# Reshaping a minibinder for a DUF3263 domain-containing protein

The surface this binder covers is mostly helical, with a small uncharged patch among many arginines and several acidic side chains. It belongs to a DUF3263 domain-containing protein from Microbacteriaceae.

Target sequence: MTDLLSDREREILEFEARRPGHSSAKEEAIRGELQLTPARYYQLLDRVIDTKQALAADPMLVRRLRRIRDDAAARRAGRTALSAG

Starting minibinder, 94 residues: MSEKIARFLRELLEEVMDEPISDGAAAVLVRDVKSLSDDPASAGRVVQIMEEVGLSRAKLREVADRLADALEDAKKEGDSQLAAALKRIIDQIP

A model of the two together, with the target as the first chain:
Amino acid sequence: MTDLLSDREREILEFEARRPGHSSAKEEAIRGELQLTPARYYQLLDRVIDTKQALAADPMLVRRLRRIRDDAAARRAGRTALSAG
Amino acid sequence: MSEKIARFLRELLEEVMDEPISDGAAAVLVRDVKSLSDDPASAGRVVQIMEEVGLSRAKLREVADRLADALEDAKKEGDSQLAAALKRIIDQIP
């Protein structure tokens, strides 16, 4: 059990705090500053924001990112539910 | 066409991983899928994205098996564009 974010998890969360959203410039910065591909970065970020350690570290950012993700997933699920209904 | 293929791949990957693909990673996948018909390197990048989102070698083989089934279905339905795209991806999975 880890009580703190790893160094990599903290870097990812702090990077997202400085550079929200999606853009080509952000993708280049991800490669250059974090040595990650954009797909790997976003997948790791999605896992990081579900940890209690990340919520403790930056609760406003984590709650916002969770809400954005969950709203998008609900829209996808709502389209499926409307078709079935 | 390319958005339908990308959505199919995202759903397949999420099912095999038993885990959501992030919206950001999905956007990268869509971009490389759009290039499948005209860039010989794009299928390799699509498979690289599968690894980057976390699929193990064993799960990549499961994906390849599932794509092979979809390829045969596409052939039976006469969807030659889908069949060609699926074959190119399958050929890049070790």
């Amino acid at each position: 059990m880890t009580d703190l974010l790893s160094d990599r998890e903290r870097e990812i969360l702090e990077f997202e705090a400085r550079r929200p959203g999606h853009s080509s410039a952000k993708e280049e910065a991800i490669r250059g500053e974090l040595q990650l591909t954009p797909a790997r970065y976003y997948q790791l970020l999605d896992r990081v924001i579900d940890t209690k350690q990340a919520l403790a570290a930056d609760p406003m950012l984590v709650r916002r990112l969770r809400r954005i993700r969950d709203d998008a997933a609900a829209r996808r699920a709502g389209r499926t539910a409307l078709s079935a209904g | 066409m390319s958005e339908k293929i990308a959505r199919f791949l995202r759903e397949l990957l999420e099912e095999v991983m038993d885990e959501p693909i992030s919206d950001g990673a999905a956007a990268v996948l869509v971009r490389d899928v759009k290039s499948l018909s005209d860039d010989p390197a794009s299928a390799g990048r699509v498979v690289q994205i599968m690894e980057e989102v976390g699929l193990s070698r064993a799960k990549l083989r499961e994906v390849a098996d599932r794509l092979a089934d979809a390829l045969e279905d596409a052939k039976k339905e006469g969807d030659s564009q889908l069949a060609a795209a699926l074959k190119r991806i399958i050929d890049q999975i070790p």

All structures and binding effects here are computed, not measured. Each round mutates the incumbent, the best design so far, which stays in place unless the variant improves on it. Target residues are always labelled as such, and all others are the binder's.

## The contacts around target Arg40 and Arg47

Round 1 puts glutamine in place of Glu19 and arginine in place of Glu52. From a loop, Glu19 forms a salt bridge with target Arg47, while Glu52 on helix 3 hydrogen-bonds to target Thr37 and lies against target Arg40.

The result is a large predicted loss, and the variant cannot be placed reliably on the target. Removing two negative charges and adding a positive one beside these arginines probably spoils the charge match.

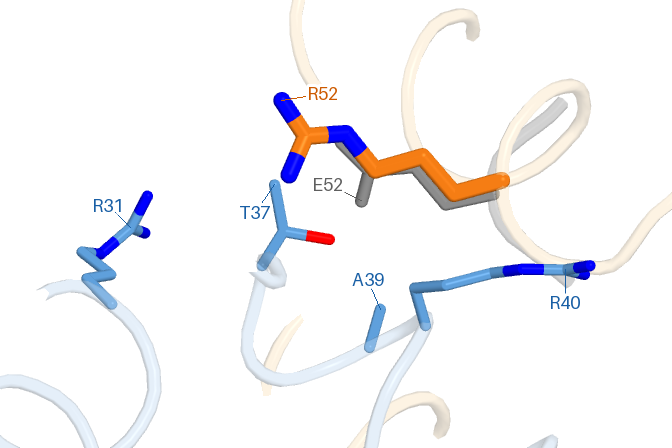
Arginine in place of Glu52, overlaid on the earlier pose near target Thr37, Ala39 and Arg40, with the old side chain gray, the new one orange and target residues blue. The close-ups each come from a single predicted structure, whose polar contacts are dashed; the discussion ignores those that don't recur across predictions.

## Target Arg76 and the margins of the interface

Round 2 tries alanine in place of Leu36 on helix 2 and leucine in place of Glu72 on helix 4. Neither original residue has a lasting contact with the target.

The variant is a poorer predicted binder. The new side chains also make no steady contact, so the interface offers no explanation.

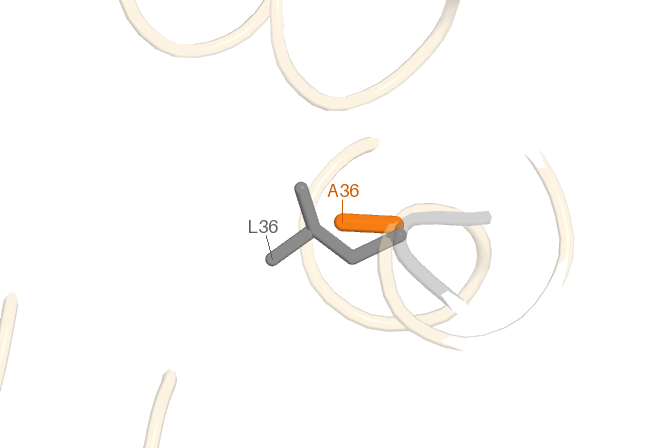
Alanine in place of Leu36, with no target residue near enough to draw.

Round 3 places aspartate in place of Arg10, a helix 1 residue that rests against target Arg76 despite their shared positive charge.

The mutation is predicted to weaken binding, even though Asp10 forms a salt bridge with that arginine. The long side chain's packing may be worth more than the charge pair, or aspartate may suit the helix poorly.

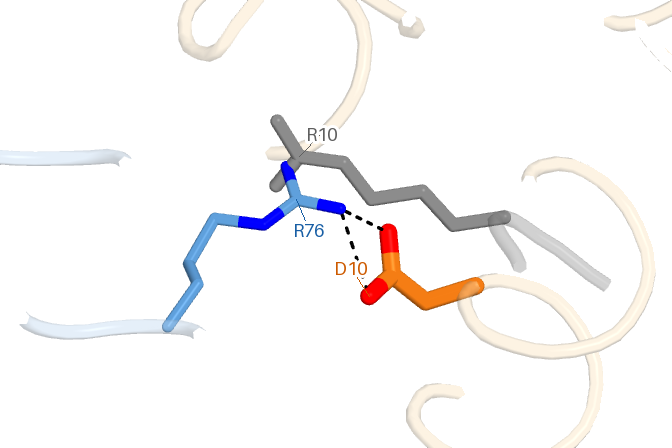
Aspartate in place of Arg10, beside target Arg76.

Round 4 brings alanine in place of Glu14 on helix 1 and glutamate in place of Asp69 on helix 4. Neither position steadily touches the target.

The pair gives a predicted gain and is carried forward. The new residues make no steady contact either, though Ser22 now packs against target Gln43. Both substitutions generally favor helices, so the benefit may be indirect, and neither can be credited alone.

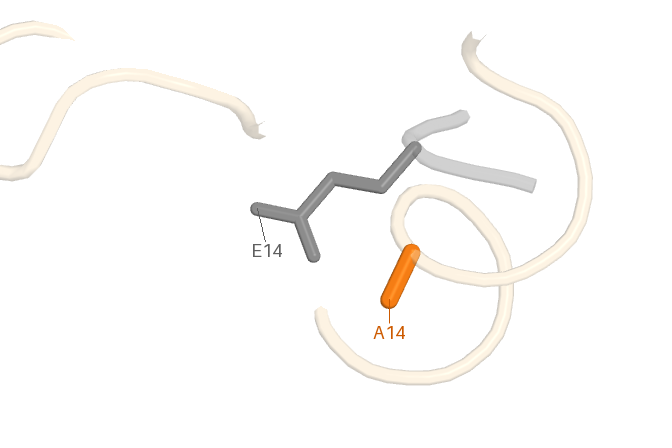
Alanine in place of Glu14, with no target residue close enough to show.

Round 5 combines aspartate in place of Arg10 with arginine in place of Glu52. Arg10 leans on target Arg76, and Glu52 on target Thr37 and Arg40.

Predicted binding falls sharply, and no dependable pose emerges. Both variants carrying Arg52 behave this way, which suggests repulsion from target Arg40, although neither isolates the mutation.

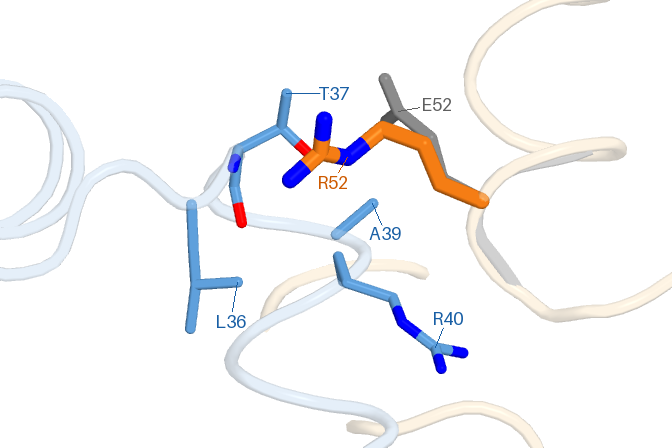
Arginine in place of Glu52, overlaid on the earlier pose near target Thr37, Ala39 and Arg40.

## Helix 1 and the adjoining loop

Round 6 puts arginine in place of Phe8, a helix 1 residue with no steady target contact.

This is a better predicted binder and becomes the incumbent. Arg8 forms a salt bridge with target Glu28 and lies along target Arg31, despite the like charge. The binder also shifts: Glu11 pairs with target Arg31, Leu12 and Glu15 meet target Ala39, and Arg10's charge moves away from target Arg76. Ser22 gives up its packing on target Tyr42 and Gln43, but the broader engagement of helix 1 probably outweighs that.

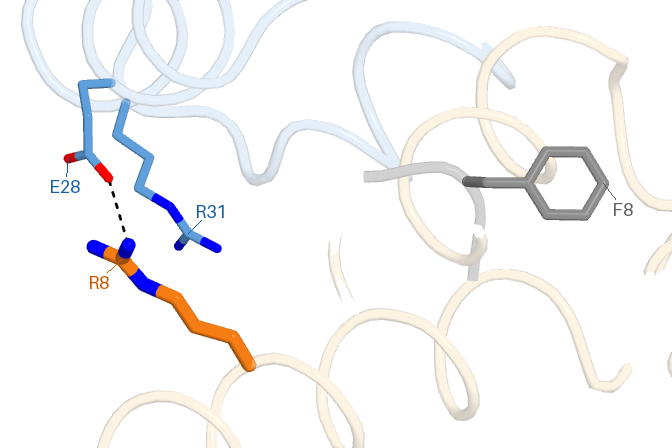
Arginine in place of Phe8 near target Glu28 and Arg31, with the old binder overlaid on the new pose.

Round 7 introduces phenylalanine in place of Leu9 and asparagine in place of Leu12. Leu9 has no regular partner on the target, while Leu12 touches target Ala39.

Together they are predicted to strengthen binding, and both join the incumbent. Asn12 keeps the contact with target Ala39 and adds a hydrogen bond to its backbone. Ala25 now reaches target Gln43, while Glu69 loses a salt bridge it had acquired with target Arg79. The hydrogen bond is a plausible cause, but Phe9, though without steady target contact, may help within the binder.

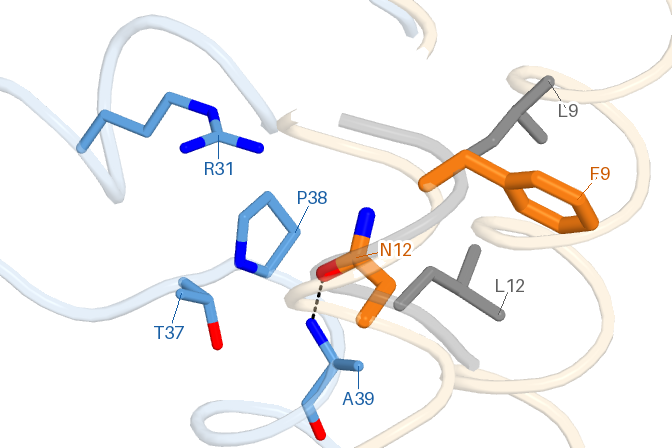
Asparagine in place of Leu12 and phenylalanine in place of Leu9, with target Arg31, Thr37, Pro38 and Ala39.

Round 8 tests asparagine in place of Ile21, a loop residue that only grazes target Gln43.

A large predicted loss follows, with no trustworthy placement of the binder. So slight a contact cannot account for it. The isoleucine may instead brace the loop, whose Pro20 and Ser22 both hydrogen-bond to target Gln43.

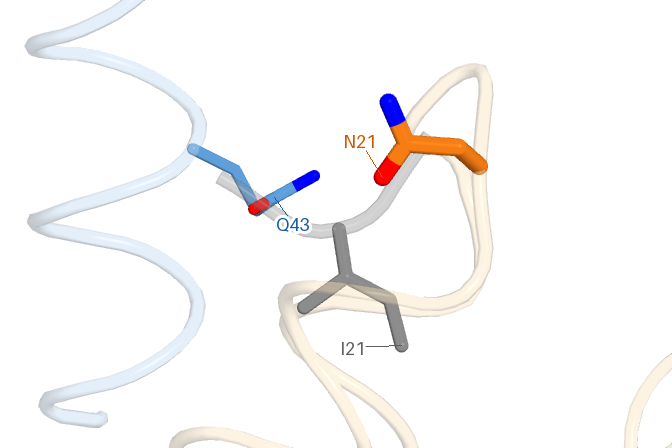
Asparagine in place of Ile21, overlaid on the earlier pose beside target Gln43.

## The helices from target Glu27 across to Arg76

Round 9 uses isoleucine in place of Val16, which touches target Gln43, and lysine in place of Arg66, which sits on helix 4 near target Arg76.

Predicted binding is essentially unchanged, and the incumbent stays. Each conservative replacement keeps its predecessor's contact, which probably explains the tie. Elsewhere, Glu19 gains a salt bridge with target Arg40 as Glu11 loses its own with target Arg31.

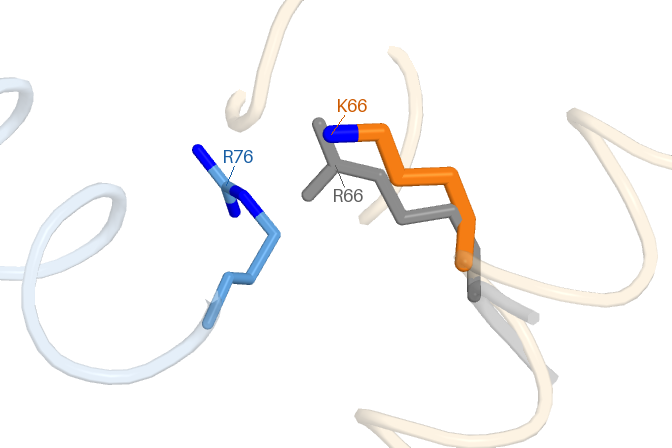
Lysine in place of Arg66, near target Arg76.

Round 10 sets phenylalanine in place of Val28, which nestles from helix 2 against target Glu27, Pro38 and Tyr42.

The variant is a far poorer predicted binder. Phe28 touches the same residues, but Arg8 loses its salt bridge with target Glu28 and its packing on target Arg31. The ring seems too large for this spot and may pry neighboring contacts apart.

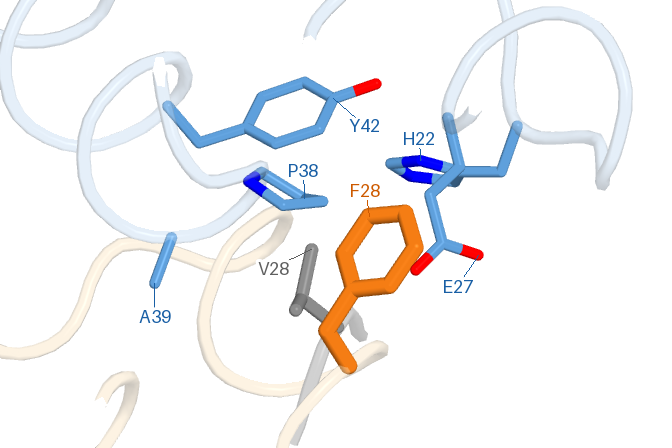
Phenylalanine in place of Val28, among target Glu27, Pro38 and Tyr42.

Round 11 pairs lysine in place of Arg8 with glutamate in place of Asn12. Arg8 engages target Glu28 and Arg31, and Asn12 bonds to the backbone of target Ala39.

The outcome is a predicted loss. Lys8 keeps the arginine's contacts, while Glu12 gains a salt bridge with target Arg31 but sits near the negative target Glu27. Glutamate also lacks asparagine's hydrogen-bond donor, and the vanished backbone bond may be part of the cost.

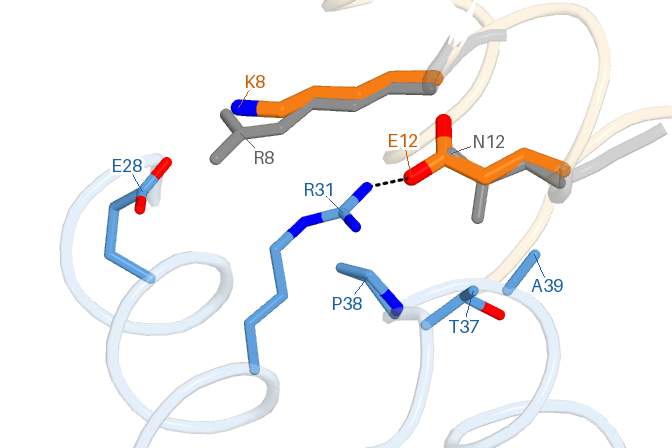
Glutamate in place of Asn12 and lysine in place of Arg8, with target Glu28, Arg31 and Ala39.

Round 12 tries alanine in place of Met17, a helix 1 residue without a stable target contact.

Predicted binding holds about level, so Met17 stays. Ala17 makes no steady contact either, suggesting that the interface asks little of this side chain.

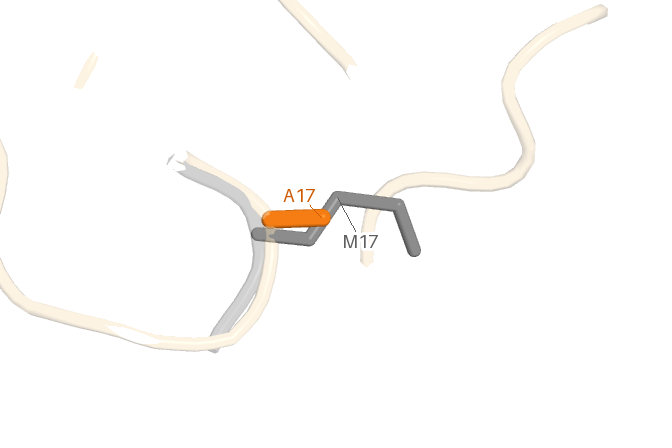
Alanine in place of Met17, with no target residue within drawing range.

Round 13 has lysine in place of Arg8 alone, at the contact with target Glu28 and Arg31.

There is no appreciable predicted change, and Arg8 is retained. Lysine preserves the salt bridge and the packing, so either long, positive side chain appears to serve. This points to Glu12 as the likely liability in round 11.

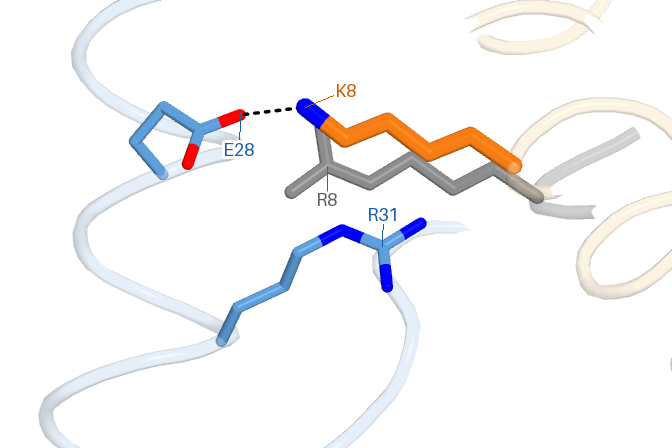
Lysine in place of Arg8, beside target Glu28 and Arg31.

Round 14 puts glutamate in place of both Asn12, the partner of target Ala39, and Ala27, which rests on target His22 from helix 2.

These mutations are predicted to weaken binding greatly. The binder shifts, leaving Glu12 without a steady partner and Glu27 just brushing target His22. Glu52 regains target Thr37, but Arg8 loses target Glu28 and Arg31. The loss is larger than in round 11, hinting that bulk or charge at position 27 adds its own penalty.

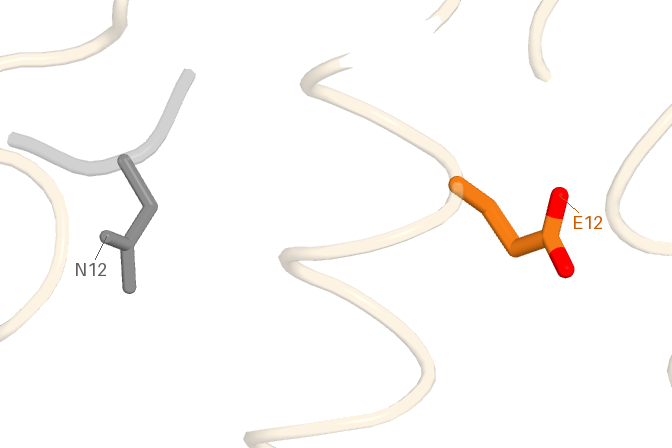
Glutamate in place of Asn12, with the old binder overlaid on the new pose and no target residue near enough to draw.

Round 15 introduces tryptophan in place of Arg66, whose positive charge lies close to target Arg76.

The prediction is about even, and the mutation is not kept. Trp66 packs against target Arg76, but Glu69 switches from that arginine to target Arg79, and Glu11 loses its salt bridge with target Arg31. These changes may cancel out.

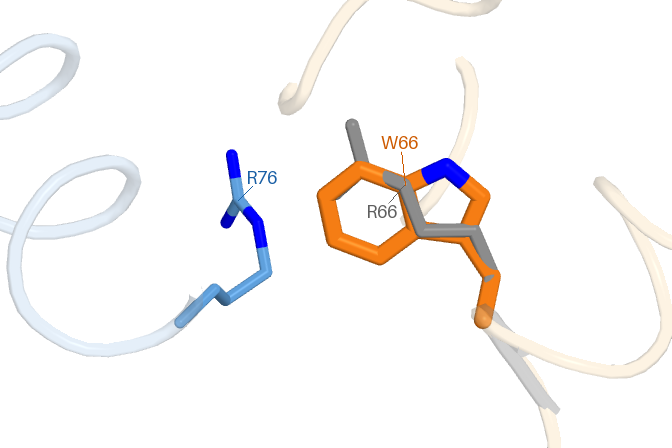
Tryptophan in place of Arg66, beside target Arg76.

Round 16 combines tryptophan in place of Arg8 with glutamine in place of Arg66. The first arginine pairs with target Glu28, and the second neighbors target Arg76.

The predicted loss is large, and the binder's position becomes uncertain. Since position 66 tolerates both lysine and tryptophan, the likelier cause is Trp8, which is bulky and cannot form the salt bridge.

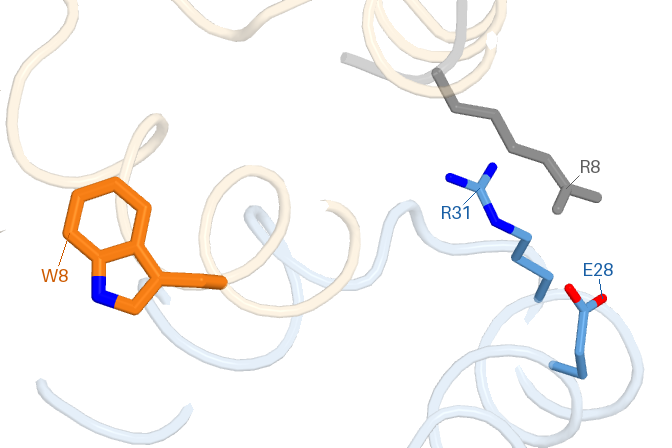
Tryptophan in place of Arg8, overlaid on the earlier pose near target Glu28 and Arg31.

Round 17 takes lysine in place of Arg8, next to target Glu28 and Arg31, and methionine in place of Val28, against target Glu27, Pro38 and Tyr42.

This makes a much poorer predicted binder. Met28 keeps valine's partners, but Lys8 forms no salt bridge and is left near the like charge of target Arg31. Lysine alone is tolerated, so extra bulk at position 28 is again the probable cause.

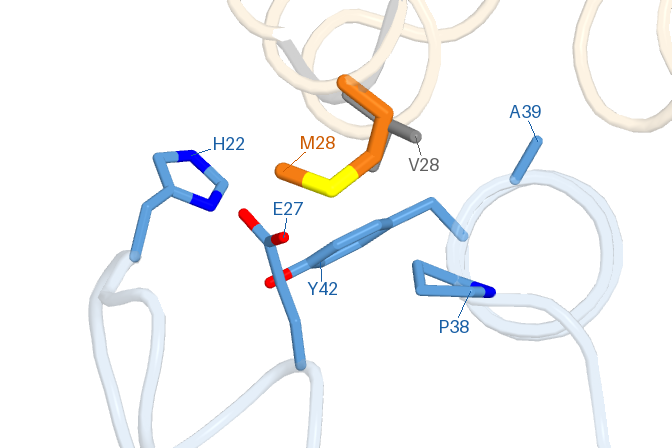
Methionine in place of Val28, among target Glu27, Pro38 and Tyr42.

Round 18 puts methionine in place of Glu11, which pairs with target Arg31, and leucine in place of Ala25, which fits against target Ala39 and Gln43.

Binding is predicted to be far weaker. Met11 only skims target Thr37. Leu25 keeps alanine's partners, yet the binder's Val28 and Arg31 both lose contact with target Glu27. The missing Glu11 salt bridge, crowding under helix 2, or both could be responsible.

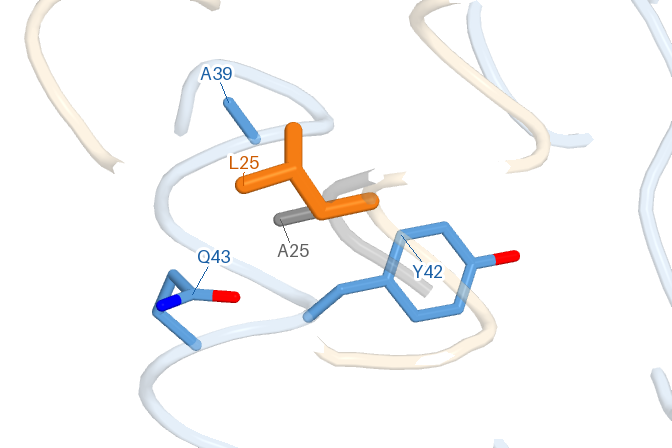
Leucine in place of Ala25, with target Ala39, Tyr42 and Gln43.

## The interface as a whole

The best design is the incumbent from round 7, carrying Arg8, Phe9, Asn12, Ala14 and Glu69. It is a far better predicted binder than the starting design, and its interface is modelled with confidence.

Final sequence: MSEKIARRFRENLAEVMDEPISDGAAAVLVRDVKSLSDDPASAGRVVQIMEEVGLSRAKLREVADRLAEALEDAKKEGDSQLAAALKRIIDQIP

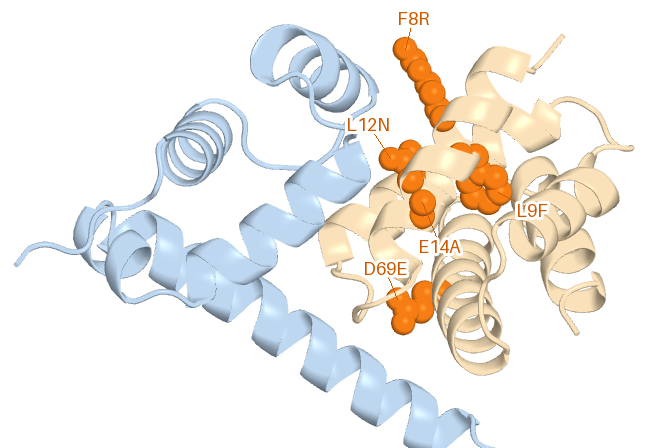
The final complex, with the target pale blue, the binder pale orange and side chains that differ from the start as orange spheres.

On helix 1, the predictions favor arginine or lysine at position 8 for target Glu28 and asparagine at 12 for the backbone of target Ala39, with Glu11 facing target Arg31. In the loop, Glu19, Pro20 and Ser22 hydrogen-bond to target Gln43, and Glu19 also pairs with target Arg47. On helix 2, they favor small side chains at Ala25, Ala27 and Val28, alongside the binder's Arg31 for target Glu27. Acidic Asp23 and Glu69 meet target Arg76, while nearby position 66 accepts varied chemistry.

The predictions most directly disfavor bulk at position 28, asparagine in place of the hydrophobic Ile21, and aspartate at 10. Paired mutations also argue against tryptophan at 8, glutamate at 12, arginine at 52 and, less surely, larger residues at 25 and 27.